# Interface mutations in a minibinder against a DinB-like protein

Target, a DinB-like domain-containing protein from the Terrabacteria group: MNRVYLEFGPKKVFACSLDWPGWCRVAKGEQPAVDLLTDYVPRYRVIAERAGLTFEPGPPEIVERLPGGTSTDFGAPEARPEADHEPLDAERAGRDVAVLRAAWELFDEVVAVSPEELRKGPRGGGRDLTKIYHHVVDAERSYARKVGVRHKPYTSRQDRDAMRDELAEVLSRPWEPPAVTAWPPRYAVRKLAWHVIDHLWEIEDRREG

Starting minibinder, 71 residues: DPDEYLLEAQDIVEYVSQDEDDDADLNRAAENAIDYALKVVSDPDSSEEEVEEAVKDAKKFMKKVIKRYSQ

Predicted starting complex, target first:
């Protein structure tokens, strides 16, 4: 199953999987975004299989077209499909959190084997590994607040892991609308998964070459 | 809230740095303002005024970045 929603910015379109959190890609145009999403099947399979899931998504089925915003054109999805406001049972919540935990594990593995200096843009821009790592950790803490999980800034891996465990526990619960927090949990898992996956793929791409 | 905006701004600046026709001076200036603002926001000794000014400066550069790359 691969239900996909499209998020339209002024110039670009995200194609985002509803069934596979964090599997999304942005391109100039609807069909190019869907094609790019499909090109990433081998890379997303690594995450899904780490989560203990069989990744046989089949062809994409476009189920919703949503307005995005400025962030959409700059590679950050922001749209919330109707499914984010529906009840979420423990089995589905736990499955989506298993994907998020797999993404966390793979991110750590990629960081552990990657050089500090990464390939730069044409004019020397781009963050190196340590800055990307801290950006991801800081962003996770910020997103956690959107579902009521609040931790002080930290640099230790132990503190990070404690926050991630609390976050995973909260997000794996069954849930009934309406949201009493800023983000409903299905959106939160998808946003968290997108962000860490996008950056682990960034590191993989930039350590080559 | 201010750190959320600043973290998203970091992602935007990184995204545009991959553009073949990037403005490296603008991107670097924006990155510096964002990094400074994040430091100020996270420091418990920062005054409300210091936080406001640092975030305002980062937003100023981000408006320029968005304008430059939205054409």
């Amino acid at each position: 199953m691969n239900r996909v929603y499209l998020e339209f910015g002024p110039k670009k379109v995200f194609a985002c999987s509803l069934d596979w959190p964090g599997w999304c890609r942005v391109a100039k145009g609807e069909q190019p975004a869907v094609d790019l999403l499909t090109d990433y099947v081998p890379r997303y399979r690594v995450i899904a299989e780490r989560a203990g899931l069989t990744f046989e998504p089949g062809p994409p089925e476009i189920v919703e077209r949503l307005p995005g915003g400025t962030s959409t054109d700059f590679g950050a999805p922001e749209a919330r499909p109707e499914a984010d406001h529906e009840p979420l049972d423990a089995e589905r919540a736990g499955r989506d959190v298993a994907v998020l935990r797999a993404a966390w594990e793979l991110f750590d593995e990629v960081v552990a084997v990657s050089p500090e200096e990464l390939r730069k843009g044409p004019r020397g821009g781009g963050r190196d590994l340590t800055k990307i790592y801290h950006h991801v950790v800081d962003a996770e803490r910020s997103y956690a607040r959107k579902v009521g999980v609040r931790h002080k800034p930290y640099t230790s891996r132990q503190d990070r892991d404690a926050m991630r465990d609390e976050l995973a526990e909260v997000l794996s619960r069954p849930w009934e609308p309406p949201a009493v927090t800023a983000w409903p949990p299905r959106y939160a898992v998808r946003k968290l998964a997108w962000h860490v996956i996008d950056h682990l793929w960034e590191i993989e791409d930039r350590r080559e070459g | 809230d201010p750190d959320e905006y600043l973290l998203e701004a970091q992602d935007i600046v990184e995204y545009v740095s991959q553009d073949e026709d990037d403005d490296a001076d603008l991107n670097r200036a924006a990155e510096n303002a964002i990094d400074y603002a994040l430091k100020v926001v996270s420091d418990p000794d920062s005054s409300e005024e210091e936080v406001e000014e640092a975030v305002k400066d980062a937003k100023k550069f981000m408006k320029k970045v968005i304008k430059r790359y939205s054409q």

The target site comprised a patch around F74, a histidine cluster (H135, H195, H199), a basic helical face (R141, R145, K146) and a loop spanning K120 to R127. The binder engaged it mainly through helix 1. All structures and effects were computed, not measured.

## E14->N and D22->N

Binder E14, in helix 1, paired with target R127 and R206 but lay near acidic E202, while binder loop residue D22 paired with target R123. Together, the mutations were a predicted gain for binding, and this variant became the current lead. N14 hydrogen-bonded to target E202, and N22 to the target P122 backbone. Relief of charge repulsion may have outweighed the lost salt bridges.

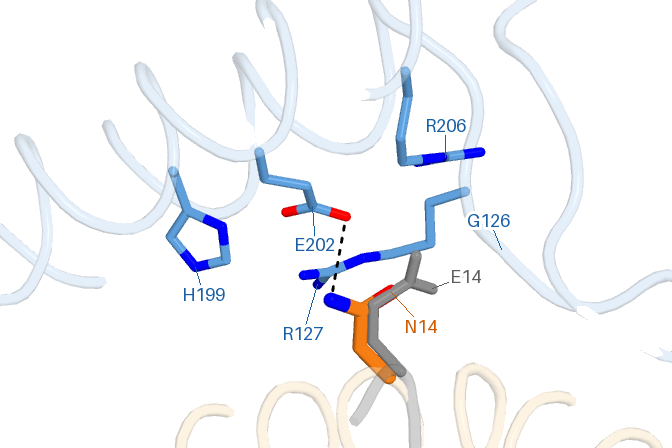
E14->N, with the old side chain gray, the new one orange and target G126, R127, H199, E202 and R206 blue. Dashes in these pictures mark polar contacts in a single prediction; the discussion ignores those that don't recur across predictions.

## D1->Y and I12->V

The binder's terminal D1 formed a salt bridge with target R145, and I12 in helix 1 rested against target F74. When modeled, the pair appeared to leave binding unaffected and was not retained. Y1 lay against R145 and V12 still reached F74, suggesting that both substitutes supplied adequate packing.

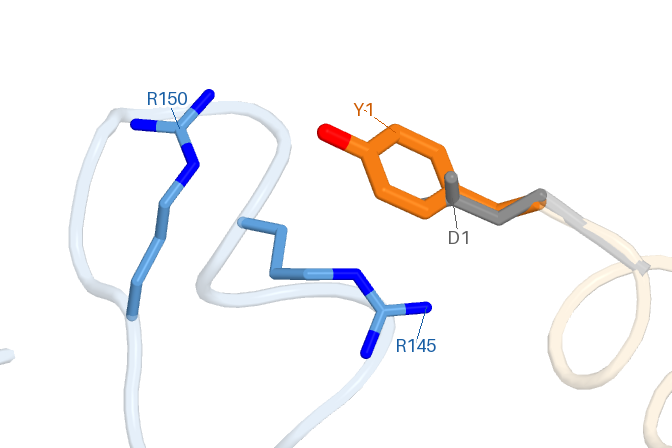
D1->Y beside target R145 and R150.

## N22->D and E31->N

Binder N22 contacted target P122 and R123, and E31 in helix 2 paired with target K131. In the current lead, these mutations seemed inconsequential for predicted binding and were not kept. D22 regained its salt bridge, whereas N31 had no stable partner. Either the effects canceled or neither mattered much.

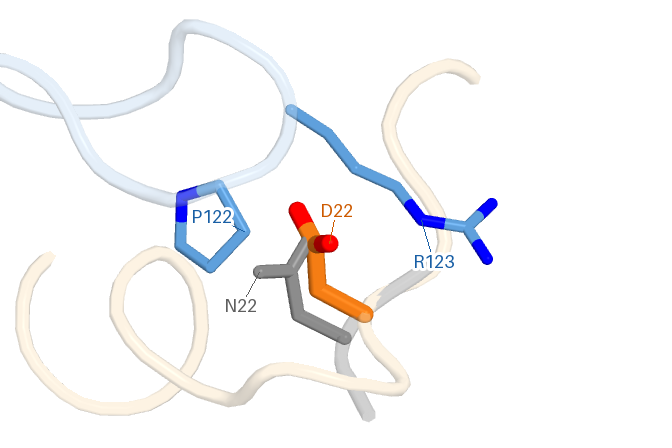
N22->D beside target P122 and R123.

## D1->Q and E8->K

Binder D1 paired with target R145, while E8 in helix 1 only grazed target S71. Carrying both mutations, the binder was predicted to bind far worse than the current lead. Q1 lost steady contact, K8 paired with target E78, and the binder shifted, breaking contacts with target R141 and R127. The new charge pair may have drawn helix 1 out of position.

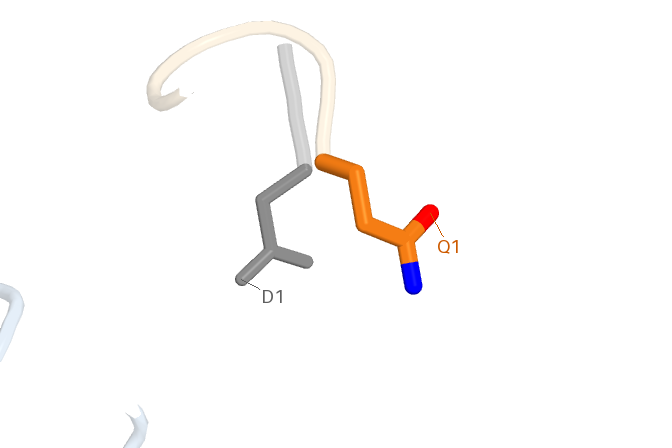
D1->Q, with the old binder superimposed on the new pose.

## E4->R and E20->R

Binder E4, in helix 1, formed a salt bridge with target K146, and loop residue E20 contacted target P122 and R123. Predicted binding strength was far lower than for the current lead. The binder could not be placed reliably, leaving the new contacts unknown. Repulsion between the added arginines and the basic site was a plausible cause.

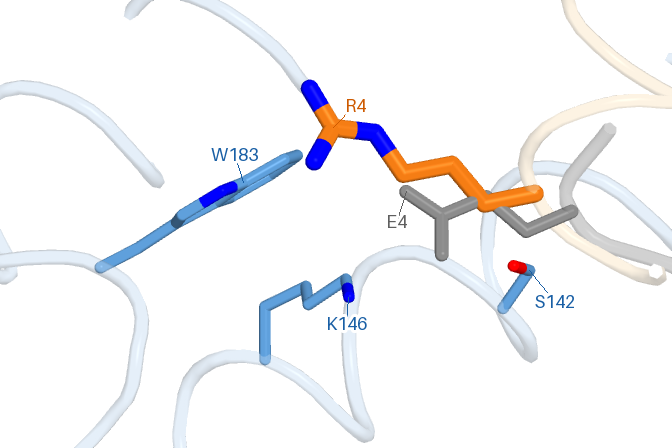
E4->R with target S142, K146 and W183.

## E4->D and N22->Y

Binder E4 paired with target K146, and N22 contacted target P122 and R123. The computed consequence for complex formation was a large loss. D4 kept the salt bridge and added a hydrogen bond to target S142, while Y22 lay against target R123 and G125. Binder D3 lost its pairing with target R141, perhaps because the shorter D4 tugged on the helix, although neither mutation was isolated.

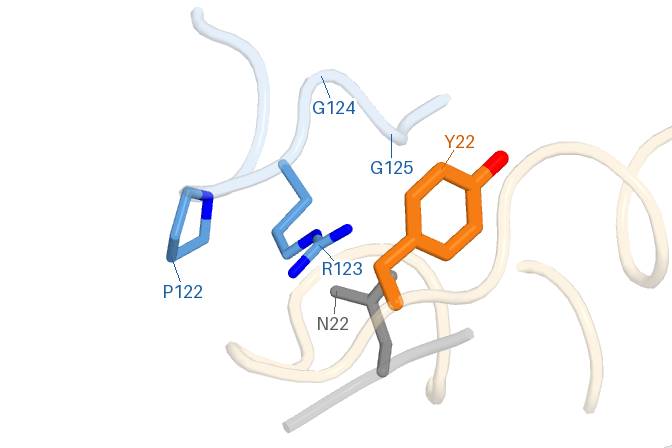
N22->Y beside target P122, R123, G124 and G125.

## Y69->F and S70->E

In binder helix 3, Y69 rested on target F74, and S70 brushed target K11 and F74. The combination was a large predicted loss for binding. F69 retained its packing and the E70 backbone hydrogen-bonded to K11, but binder I66 and Q71 lost contact with target T70 and K11, respectively. The helix end may have become less well seated.

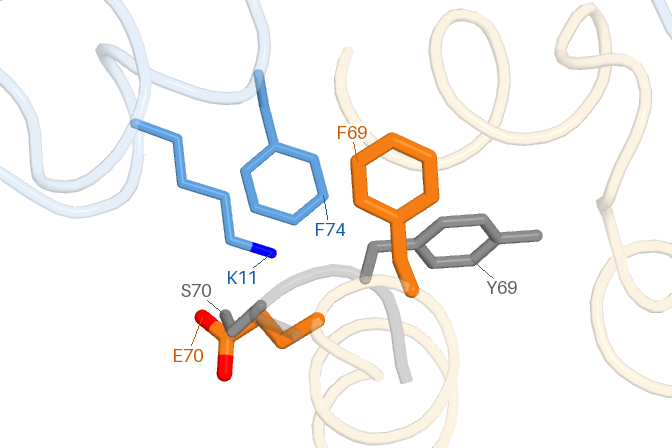
Y69->F and S70->E beside target K11 and F74.

## E8->L

Binder E8 made only marginal contact with target S71. Modeled alone, the mutation appeared to enhance binding, and it joined the current lead. L8 settled against S71, although binder D3 lost its salt bridge with target R141. Leucine probably supplied packing without the cost of partly burying an unpaired charge.

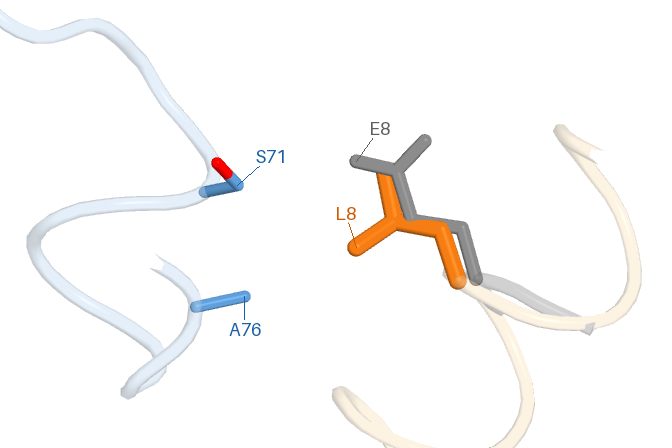
E8->L beside target S71 and A76.

## D3->E and L7->A

In binder helix 1, D3 paired with target R145, and L7 lay across target D138 and A139. In the current lead, the pair seemed strongly unfavorable to predicted binding. E3 reached both target R141 and R145, but A7 touched only A139. The lost bulk at position 7 probably outweighed the added salt bridge.

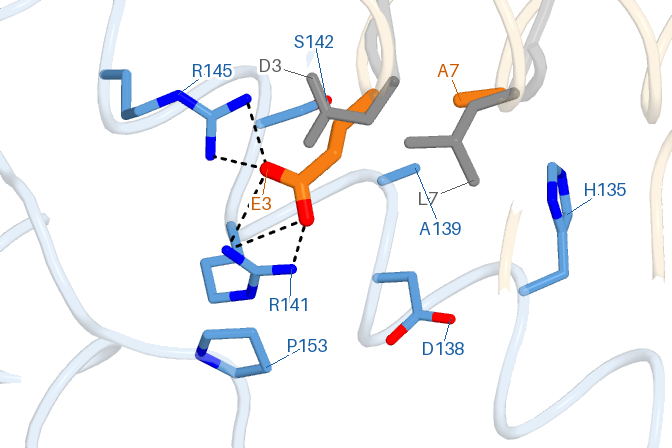
D3->E and L7->A beside target D138, A139, R141 and R145.

## E4->D and S70->R

Binder E4 paired with target K146, and the S70 backbone hydrogen-bonded to target K11. With these mutations, the binder was predicted to bind worse than the current lead. Both contacts survived, and D4 and R70 added hydrogen bonds to target S142 and T70, respectively. The contacts did not explain the decline, though a second loss involving D4 suggested a preference for glutamate.

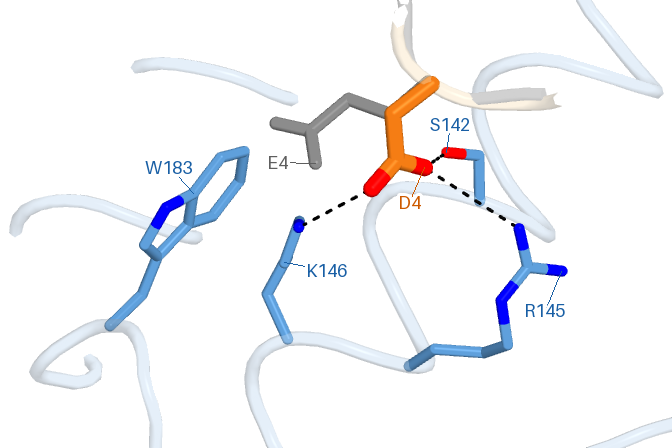
E4->D beside target S142, R145, K146 and W183.

## D3->N and S42->E

Binder D3 paired with target R145, and S42 in helix 2 lightly contacted target P153. The predicted effect on complex formation was a large loss. N3 held R145 by only a hydrogen bond, while E42 paired with target R141 but approached acidic D138. Weaker attraction and new repulsion may both have contributed.

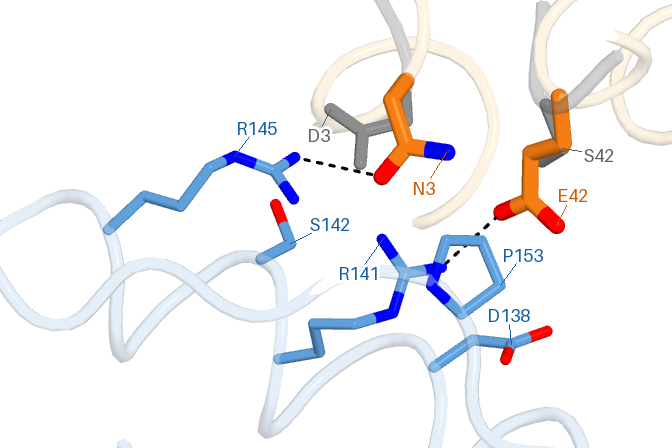
D3->N and S42->E beside target D138, R141, R145 and P153.

## I66->Y

Binder I66, in helix 3, lay against target T70 and F74. Predicted binding strength seemed level with that of the current lead, which was kept. Y66 touched the same residues, suggesting that there was room for a ring but little benefit from it.

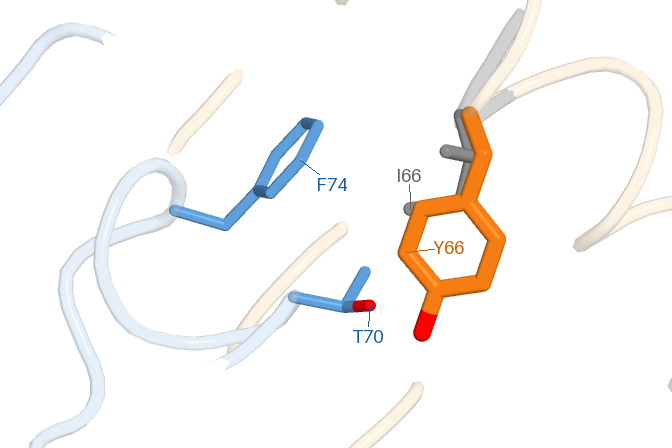
I66->Y beside target T70 and F74.

## L7->F

Binder L7 covered target D138 and A139. The mutation was predicted to be binding-neutral and was not adopted. F7 preserved those contacts and reached target S142, to which binder D3 also gained a hydrogen bond. Leucine apparently already provided enough bulk.

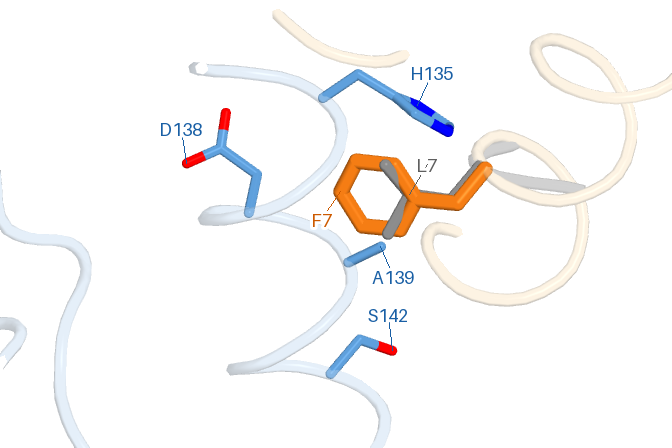
L7->F beside target H135, D138, A139 and S142.

## E20->W and A24->E

Binder E20 rested against target P122, and A24 in helix 2 skimmed target R123. As modeled, the pair appeared to impair binding severely. W20 still met P122 and made a backbone hydrogen bond to R123, while E24 remained at the fringe of the target loop. These contacts offered no clear explanation.

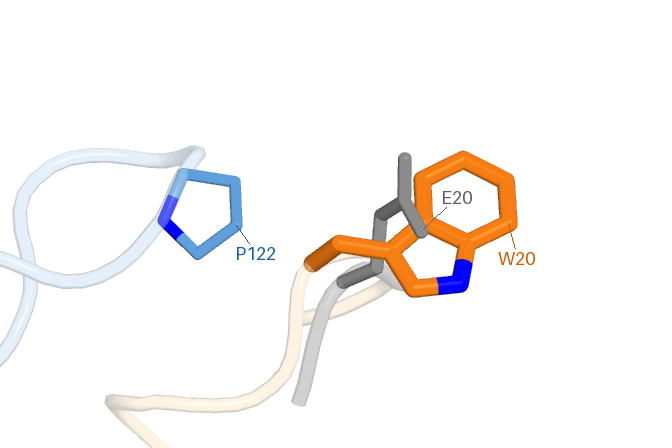
E20->W beside target P122.

## D3->E and N22->Y

Binder D3 paired with target R145, and N22 contacted target R123. The combination seemed favorable to predicted binding, and both mutations entered the current lead. E3 bridged target R141 and R145, while Y22 spread over target R123 and G125. Longer reach and broader packing may both have helped. Each mutation had appeared in a much poorer variant, which cast suspicion on their earlier partners, L7->A and E4->D.

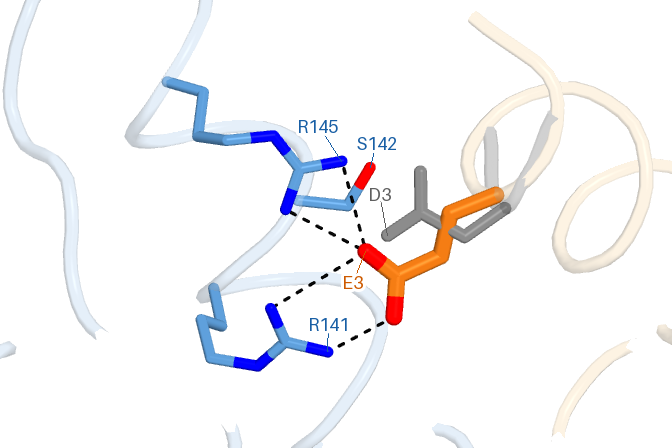
D3->E beside target R141, S142 and R145.

## D11->E and Y15->Q

In binder helix 1, D11 hydrogen-bonded to the target histidine cluster, while Y15 bonded to target K12 and covered F74 and G75. Carrying both mutations, the binder was predicted to bind far worse than the current lead. E11 kept the histidine bonds but approached target D198, and Q15 retained only F74. Charge repulsion and loss of the ring were both plausible causes.

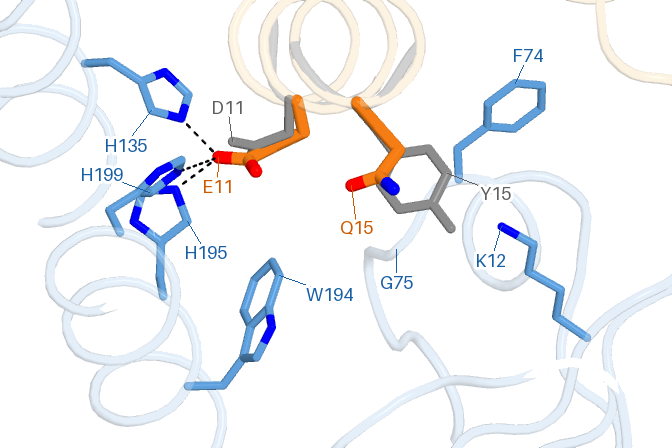
D11->E and Y15->Q beside target K12, F74, G75, H135, H195 and H199.

## D11->H and I66->T

Binder D11 engaged the target histidines, and I66 touched target T70 and F74. For complex formation, the computed result was a loss. H11 contacted target G75, W194 and H199 but no longer H135 or H195, whereas T66 kept its partners. Disruption of the histidine network was the likelier cause.

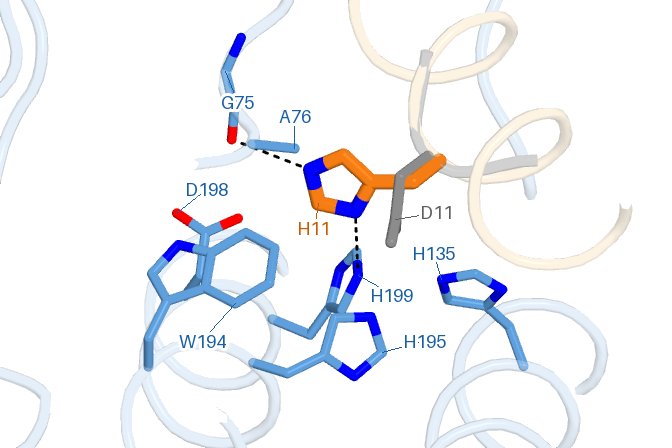
D11->H beside target G75, H135, W194, H195 and H199.

## I12->S and I66->E

Binder I12 and I66 both touched target F74, with I66 also meeting target T70. Predicted binding strength seemed comparable to that of the current lead, which remained unchanged. S12 and E66 kept the same partners, suggesting that neither position depended on a hydrophobic side chain.

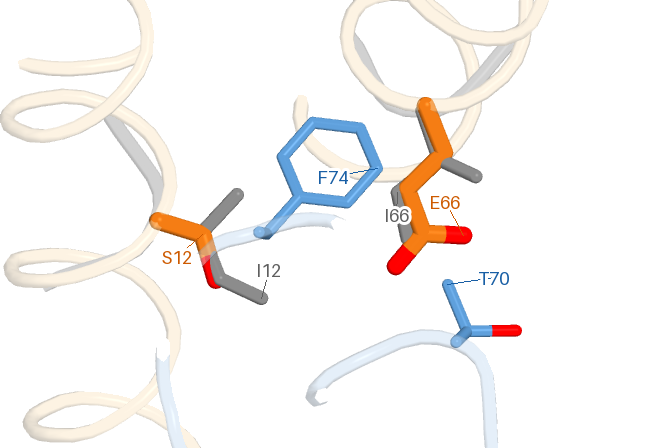
I12->S and I66->E beside target T70 and F74.

## Final design and preferences of the target

The best design carried D3->E, E8->L, E14->N and D22->Y (by way of N22). Its interface was modeled with confidence, and it was predicted to bind far better than the start.

Final sequence: DPEEYLLLAQDIVNYVSQDEDYDADLNRAAENAIDYALKVVSDPDSSEEEVEEAVKDAKKFMKKVIKRYSQ

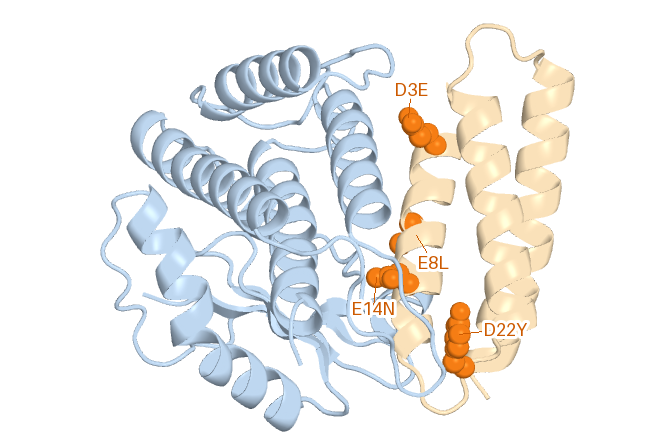
The final complex, with the target pale blue, the binder pale orange and side chains that differ from the start as orange spheres.

The predictions favored an interface carried by binder helix 1. Glutamates at binder positions 3 and 4 suited target R141, R145 and K146, and the short acid D11 suited the target histidines. Position 7 accepted leucine or phenylalanine, and leucine at position 8 gave the only gain attributable to a single mutation. The best design also placed neutral N14 beside target E202, Y15 and Y69 against target F74, and Y22 along the target R123 loop. Binder positions 12 and 66 tolerated varied side chains.

The predictions disfavored variants with positive charges at binder positions 4, 8 or 20, acids near target D138 or D198, or smaller side chains at positions 4, 7 or 15. Changes at binder positions 69 and 70, or 20 and 24, also fared poorly. Because these losses all came from paired mutations, the share of each position remained an inference.